# Tuning a helical minibinder against a Wolbachia DnaJ domain protein

The target was a DnaJ domain-containing protein from an unclassified Wolbachia, possibly a single domain of it. Its site was a largely helical surface, with hydrophobic side chains bordered by charged residues and a loop.

Target sequence: MGQHFKLTGQEFCDNADLFNVLEIEAKQVIGKDHQELSSVLKKQYRKLILVHHPDKGGNEERFKNLDKAYKELNAYIEPLKSGDPCVKISVDDESDGHLTAREFHYRKKLFEKLNITEEEVRGRNFAELASILEKKAAR

Starting binder, 77 residues: SMMEDILLGFLILLSKALGPRHADFVESLVEKLRRNPFSSKLIDRLIDELRSYAKKNGVYSERRIMIIRNFLKSRLQ

Predicted structure:
């Protein structure tokens, strides 16, 4: 039984660096669902970009780090909408070429048009993915 | 259609190879494939563009590029 709609304490700890960039405390996010989390992320992002925007003399690297943290945390919590496990996307996973859950979700409509399920492509490397795509016939 | 499946596969493979930071380039290549007659010459040109872009942007993998090329070439039948 793997339904997973609310952020856990472990998931907060696994992303503490990103939450720290947005100045978000554990009590604001642990136990919250996707909608609540998205609201907290958006509120903090808006607040901090006003202070750190380059047009207002803010640090460009701080601004880029805010933007990165916001985008990565939104991607991380996205599976909570459907009760799916959250998975942290790392540089190593992308460099290895395996298809991640996030990448599948982002392109879900495309895979559906090809009649390809997540089960068929989960964890496949680049060559395996290309082979699957090559073998699928138009109906 | 067969062409739609080719375009979707190309989009998926390019997106995986280059990552989300290069989505504009990915979309431009897919559009070139869509708007031009499907041929070996077109494929070779698009692959050359992909290789050049990937080298300039630090996302170069000849292995992945050749896999994408072979995906497209297999559809020429």
């Amino acid at each position: 039984m793997g339904q997973h709609f609310k952020l856990t304490g472990q998931e907060f700890c696994d992303n503490a660096d990103l939450f720290n960039v947005l100045e978000i405390e554990a009590k604001q996010v642990i136990g919250k669902d996707h909608q609540e989390l998205s609201s907290v992320l958006k509120k903090q992002y808006r607040k901090l970009i006003l202070v750190h925007h380059p047009d207002k003399g803010g640090n460009e690297e701080r601004f880029k780090n805010l933007d990165k943290a916001y985008k990565e945390l939104n991607a991380y919590i996205e599976p909570l909408k459907s009760g799916d496990p959250c998975v942290k996307i790392s540089v190593d996973d992308e460099s290895d070429g395996h298809l991640t859950a996030r990448e599948f979700h982002y392109r879900k409509k495309l895979f559906e048009k090809l009649n390809i399920t997540e089960e068929e492509v989960r964890g496949r490397n680049f060559a395996e993915l290309a082979s699957i795509l090559e073998k699928k016939a138009a109906r | 259609s067969m062409m739609e499946d080719i375009l979707l596969g190309f989009l998926i493979l390019l997106s995986k190879a280059l990552g989300p930071r290069h989505a504009d380039f990915v979309e431009s290549l897919v559009e070139k494939l869509r708007r031009n007659p499907f041929s070996s010459k077109l494929i070779d040109r698009l692959i050359d563009e992909l290789r050049s872009y990937a080298k300039k942007n630090g996302v170069y993998s000849e292995r992945r590029i050749m896999i994408i090329r072979n995906f497209l070439k297999s559809r020429l039948q």

Every structure and outcome here reflects a prediction of the interface, not a laboratory measurement.

At the start, binder helix 1 lay against target Leu110, Leu114, Phe126 and Leu133, while helix 4 met the stretch from target Phe126 to Glu134. Each candidate carried one or two swaps in the running best, initially this starting binder.

## Helix 1 and the flank of helix 4

The first candidate combined Leu11→Trp and Lys16→Asn, and computed binding went down sharply. Binder Leu11 had rested on target Leu110, while binder Lys16 had formed a salt bridge with target Glu103 and a hydrogen bond to the backbone of target His98. Short, neutral asparagine probably could not replace those links, but no reliable pose emerged to show which swap mattered.

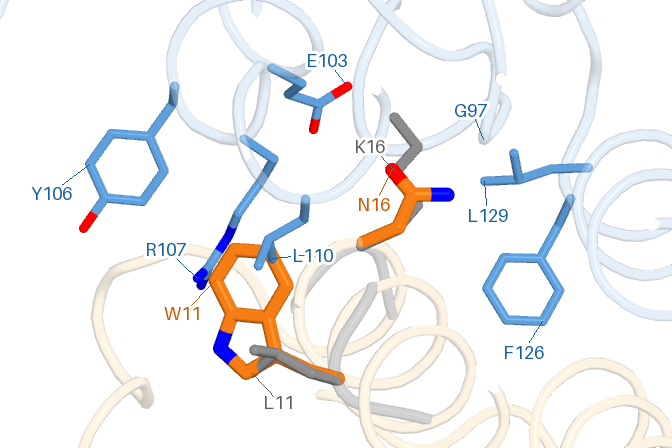
Lys16→Asn and Leu11→Trp are overlaid on the earlier pose, with old side chains gray, new ones orange, and target residues including Glu103 and Leu110 blue. Dashes in these pictures mark polar contacts in a single prediction; the description keeps to bonds found in a majority of the models.

With Leu8→Ala and Glu62→Ile, the modelled interface improved greatly, and this became the running best. Binder Ala8 kept target Leu114 but released Lys113. Binder Ile62 reached target Pro79 and Asp84, where glutamate had made no lasting contact. The binder also shifted, bringing its Arg51 into a hydrogen bond with target Ser82. Either swap might have encouraged the new seating.

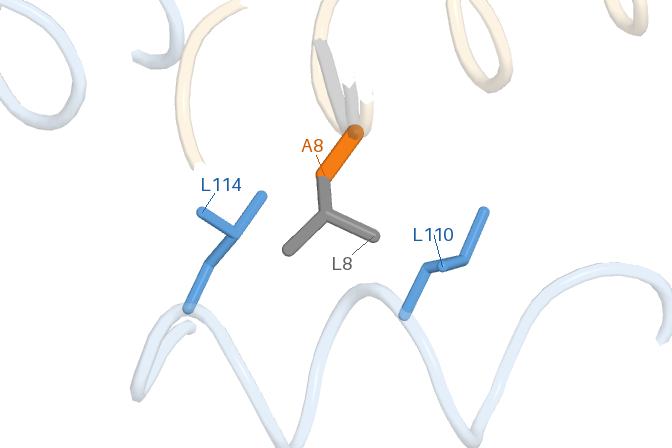
Leu8→Ala is shown beside target Leu110 and Leu114.

Lys16→Thr with Arg69→Lys made the modelled interface deteriorate. Threonine still touched target Phe126 but lost His98, Leu99 and Glu103, and the new lysine only grazed target Glu78, against which arginine had packed. The missing salt bridge was a plausible cause, though not an isolated one.

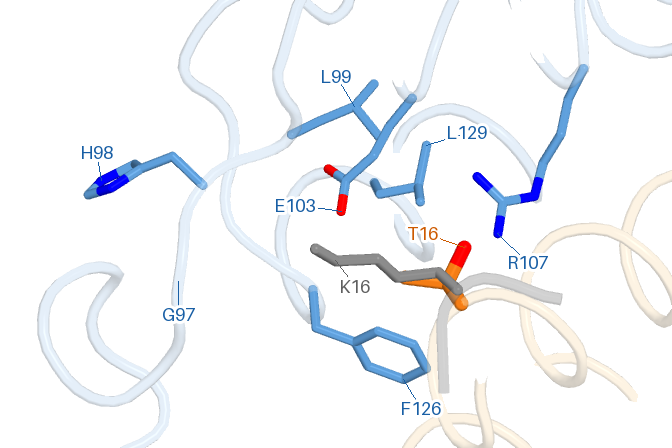
Lys16→Thr appears with target His98, Glu103 and Phe126.

## Helix 4 and the target's acidic loop

After Ile62→Ala and Arg63→Val, computed binding went down steeply. Binder Arg63 had formed salt bridges with target Asp93 and Asp96 and a hydrogen bond to the backbone of target Ser90. Valine offered only a contact with target Ile89, and alanine gave up target Pro79 and Asp84.

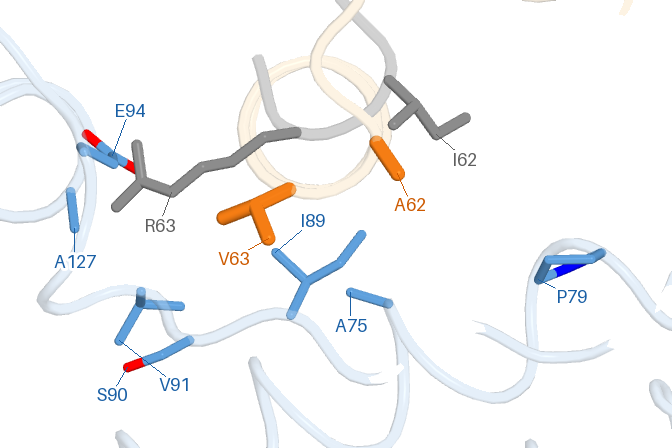
Arg63→Val and Ile62→Ala are drawn with target Pro79, Ile89 and Ser90.

Arg63→Asp alone also sent computed binding far down. The aspartate found no steady partner, and the binder moved. A negative charge was probably unwelcome where arginine had paired with the target's aspartates.

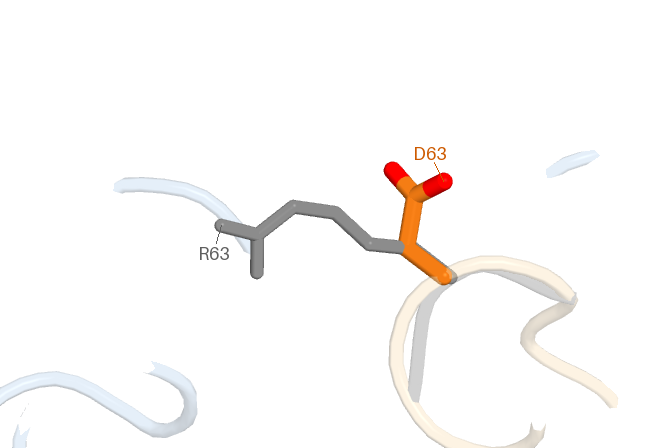
Arg63→Asp is shown with no target residue near enough to draw.

The candidate carrying Arg64→Lys and Ile68→Asn saw its modelled interface deteriorate severely. Both original side chains had leaned on target Phe126, and the arginine had also paired with target Asp96. The new binder could not be placed reliably. Lysine preserved the charge, so poorer packing around the aromatic ring was one possible explanation.

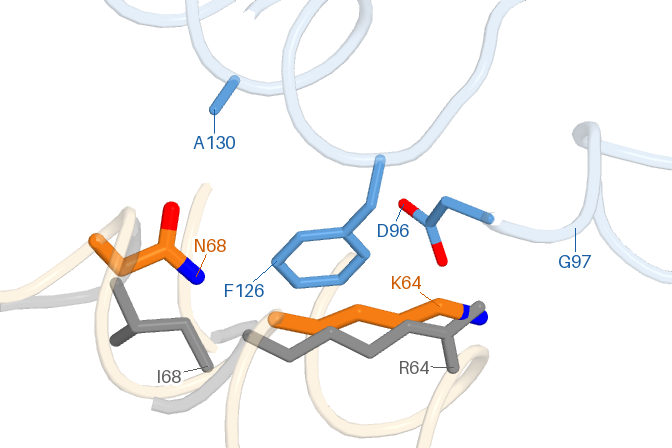
Arg64→Lys and Ile68→Asn are overlaid on the earlier pose near target Asp96 and Phe126.

## The hydrophobic face and its edges

When Gly9→Trp accompanied Ile62→Tyr, computed binding went down heavily. Binder Gly9 had just brushed target Leu133, and binder Ile62 had lain on target Pro79 and Asp84. There may have been too little room for a large ring, particularly in place of glycine, but the resulting pose was too uncertain to tell.

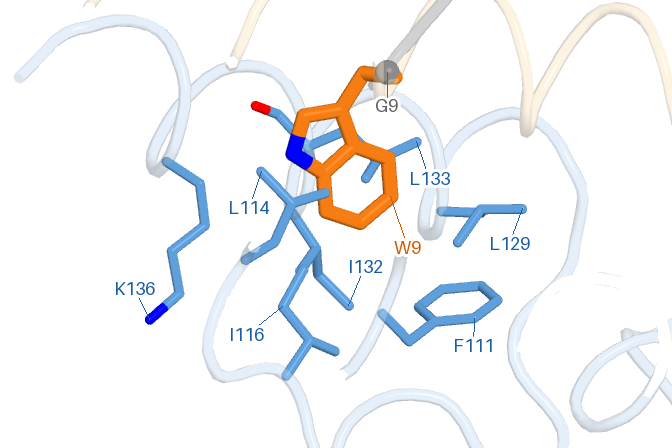
Gly9→Trp is superimposed on the earlier pose among target Phe111, Leu114 and Leu133.

Ala23→His and Asp44→Lys brought a large deterioration in the modelled interface. Ala23, on binder helix 2, had skimmed target Tyr106, while Asp44, on binder helix 3, had sat near the like-charged target Glu78. Lysine could in principle have eased that repulsion, yet no dependable pose remained. These sparse contacts did not explain the result.

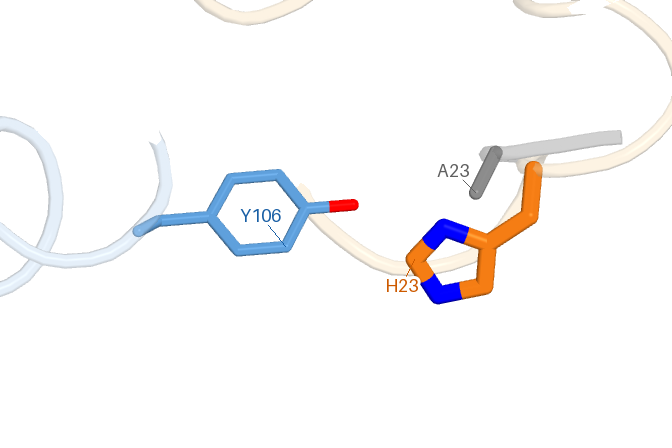
Ala23→His is laid onto the earlier pose beside target Tyr106.

The reversal Ala8→Leu made computed binding go down. Leucine regained target Lys113, but binder Leu11 and Ser15 lost contacts with target Arg107, and binder Ile62 left target Asp84. This single swap showed that alanine contributed in its own right, perhaps by letting helix 1 settle more favorably.

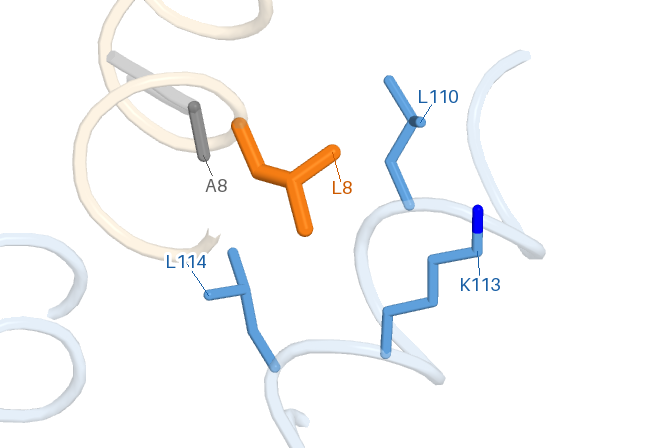
Ala8→Leu appears against target Leu110, Lys113 and Leu114.

With Asp44→Phe and Arg63→Met, the modelled interface deteriorated markedly, leaving no trustworthy pose. Phenylalanine removed a negative charge near target Glu78, but methionine removed the positive partner of target Asp93 and Asp96. That loss fitted the other swaps at binder position 63, although either change could have contributed.

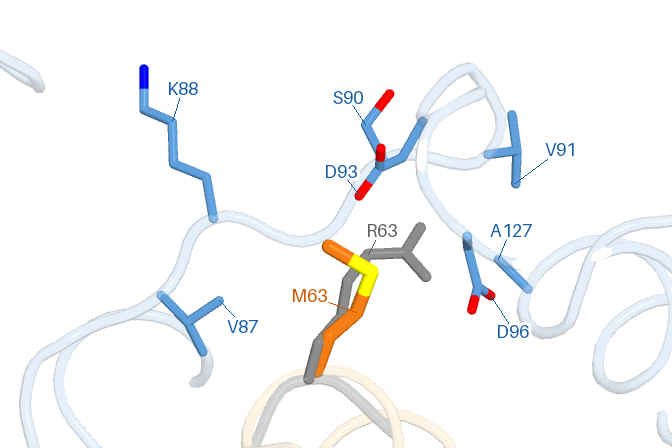
Arg63→Met is overlaid on the earlier pose by target Ser90, Asp93 and Asp96.

Lys16→Tyr plus Arg51→Leu drove computed binding far down. The lysine had engaged target His98 and Glu103, and the arginine target Ser82. Neither replacement carried a positive charge, and those polar links were probably disrupted, though the binder's new placement was unresolved.

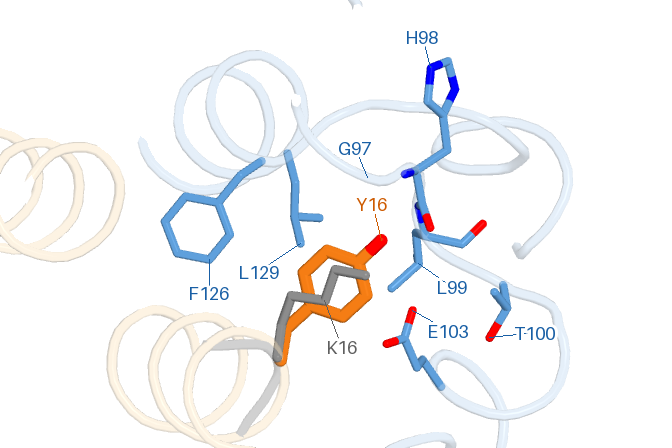
Lys16→Tyr is set on the earlier pose near target His98, Glu103 and Phe126.

## Around target Arg107 and the target's C-terminal helix

Leu11→Asp made computed binding go up and was carried forward. Aspartate preserved leucine's contacts with target Arg107 and Leu110 and added a salt bridge to that arginine, while binder Ala8 picked up target Leu110. At this border between hydrophobic and charged surface, a complementary charge apparently served better than a purely nonpolar side chain.

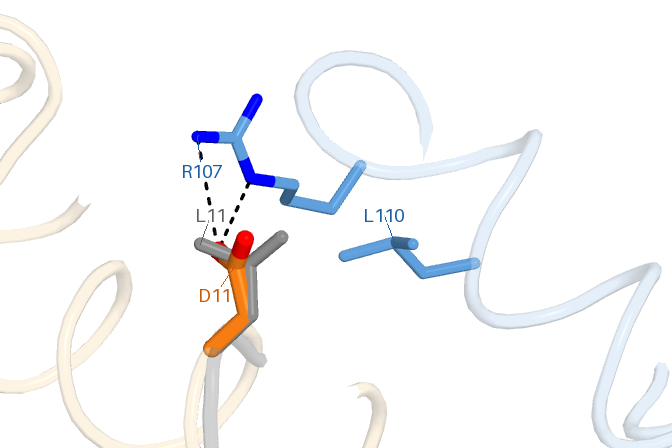
Leu11→Asp is shown with target Arg107 and Leu110.

Following Asp5→Asn and Arg75→Phe, the modelled interface improved, and both joined the running best. Binder position 5 kept target Leu114 and Ala137. Phenylalanine traded arginine's polar bonds to target Glu134 for packing across target Glu134, Ala137 and Ala138, whose small alanines plausibly suited a broad ring. As the pose shifted, binder Met2 reached target Ala138 and binder Arg63 released target Asp96. Neither swap was tested alone.

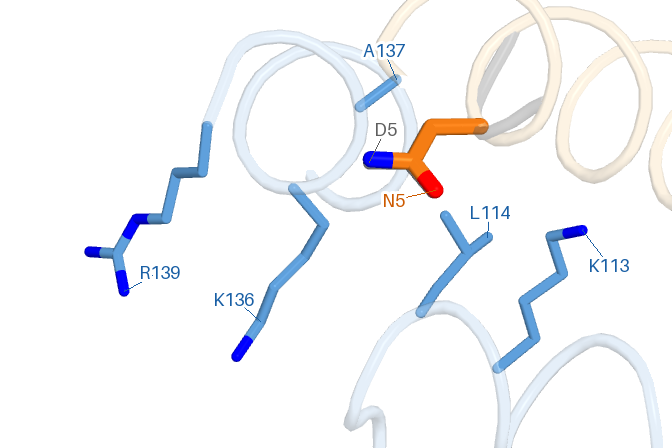
Asp5→Asn sits beside target Leu114, Lys136 and Ala137.

## Helices 1 and 4 along the target's surface

For Ile67→Trp, computed binding went down. Isoleucine had contacted target Phe126 and Ala127; tryptophan kept both and added target Ile89, Ser90, Val91 and Ala130. The binder shifted, suggesting that accommodating the ring cost more than the wider contact returned.

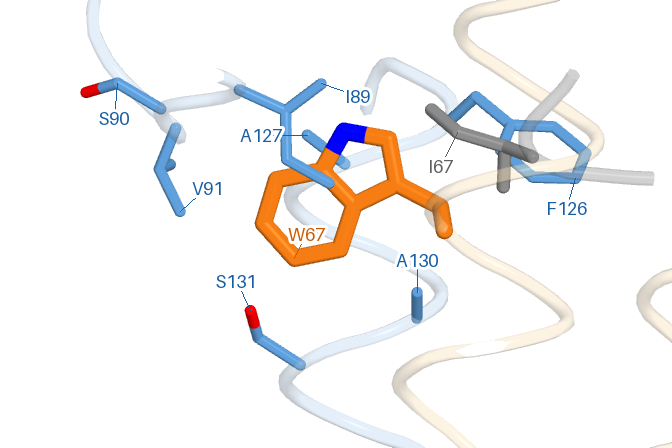
Ile67→Trp is drawn among target Ile89, Val91, Phe126 and Ala130.

Lys16→Ala and Ile62→Glu caused the modelled interface to deteriorate. Alanine retained only target Phe126, losing the bonds to target His98 and Glu103, and binder Ser15 lost its hydrogen bond to target Arg107. Binder position 62 by now had no steady contact with either side chain, making the lysine's removal the likelier cause.

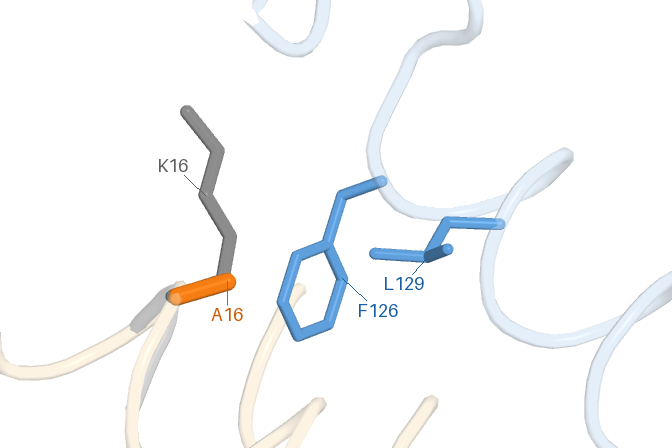
Lys16→Ala appears near target Phe126 and Leu129.

Ala8→Val left computed binding essentially unchanged, and the running best kept alanine. Valine touched the same target residues, Leu110 and Leu114. In the shifted pose, binder Glu4 lost a salt bridge to target Lys113 while binder Lys55 gained one to target Asp84, possibly an even trade.

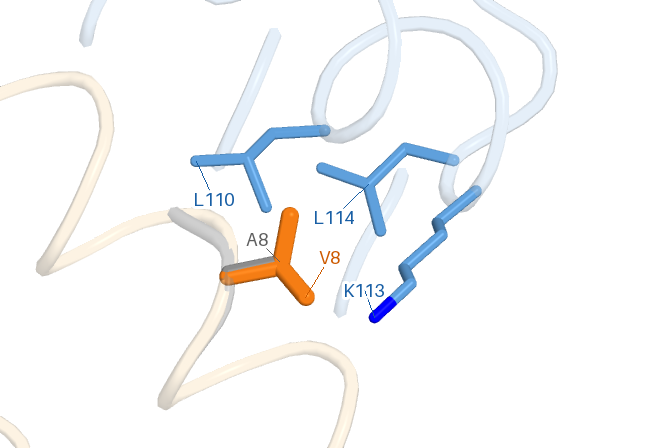
Ala8→Val is shown against target Leu110, Lys113 and Leu114.

Under Ile47→Ser and Phe71→Asp, the modelled interface deteriorated drastically, with no credible pose. Binder Phe71 had covered target Leu133 and Glu134, so aspartate would have put a negative charge beside a hydrophobic residue and another acid. Binder Ile47 had no regular target partner but may have supported the fold.

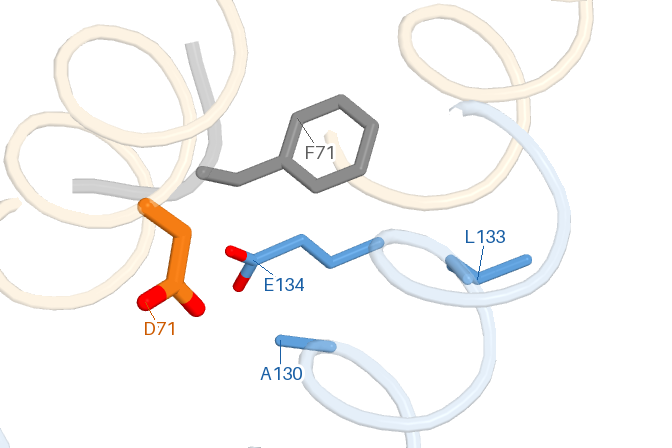
Phe71→Asp is overlaid on the earlier pose beside target Ala130, Leu133 and Glu134.

With Ile62→Pro, computed binding held about level, and the swap was not kept. The pose moved, and proline merely grazed target Ala75 where isoleucine had lacked a steady partner. This position seemed to contribute little at that stage.

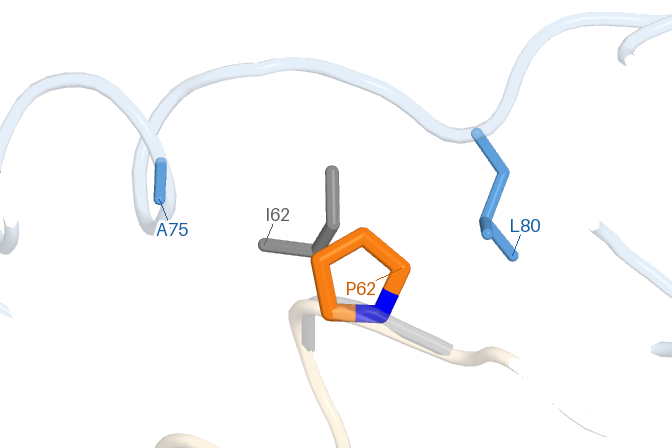
Ile62→Pro is drawn with target Ala75 and Leu80.

Pairing Leu13→Phe with Arg63→Met took computed binding down sharply. Phenylalanine kept target Phe126, Ala130 and Leu133 but lost Leu129, and methionine exchanged the salt bridge with target Asp93 for contact with target Ile89. The binder shifted, and its Ser74 lost a hydrogen bond to target Glu134. Extra bulk, lost charge or both could have been responsible.

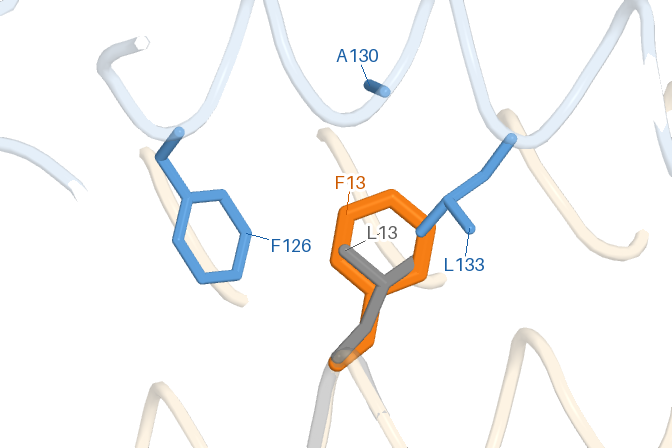
Leu13→Phe appears among target Phe126, Ala130 and Leu133.

## The whole interface

The overall best carried Asp5→Asn, Leu8→Ala, Leu11→Asp, Glu62→Ile and Arg75→Phe. Its modelled interface was confidently predicted and greatly improved over the start.

Final binder sequence: SMMENILAGFDILLSKALGPRHADFVESLVEKLRRNPFSSKLIDRLIDELRSYAKKNGVYSIRRIMIIRNFLKSFLQ

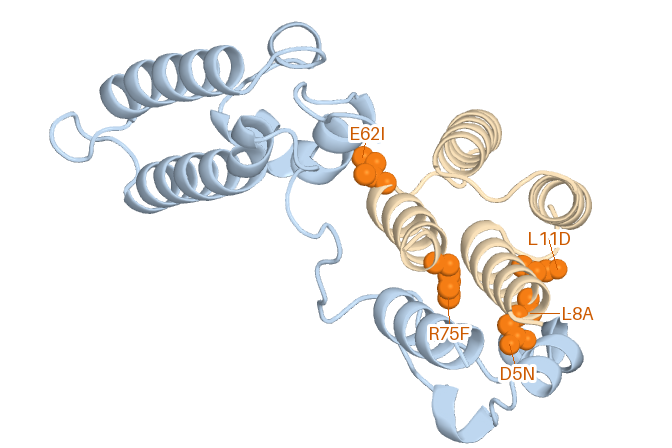
The final complex shows the target in pale blue and the binder in pale orange, with side chains that differ from the start as orange spheres.

The predictions favored a hydrophobic center, with binder Ile12, Leu13, Ile67, Ile68 and Phe71 covering the patch around target Phe126 and Leu133. Binder position 8 did better with alanine or valine than with leucine. Binder Phe75, introduced together with Asn5, extended the packing along the target's C-terminal helix.

Around that center, they favored complementary charges: binder Asp11 for target Arg107, binder Lys16 for target Glu103, and binder Arg63 for the acidic loop at target Asp93. Every candidate lacking that lysine or arginine had lower computed binding, although the lysine was never changed alone. The predictions also argued against tryptophan at binder position 67 and, less certainly because the swaps were paired, against large rings at positions 9 and 13 or polar side chains at 68 and 71.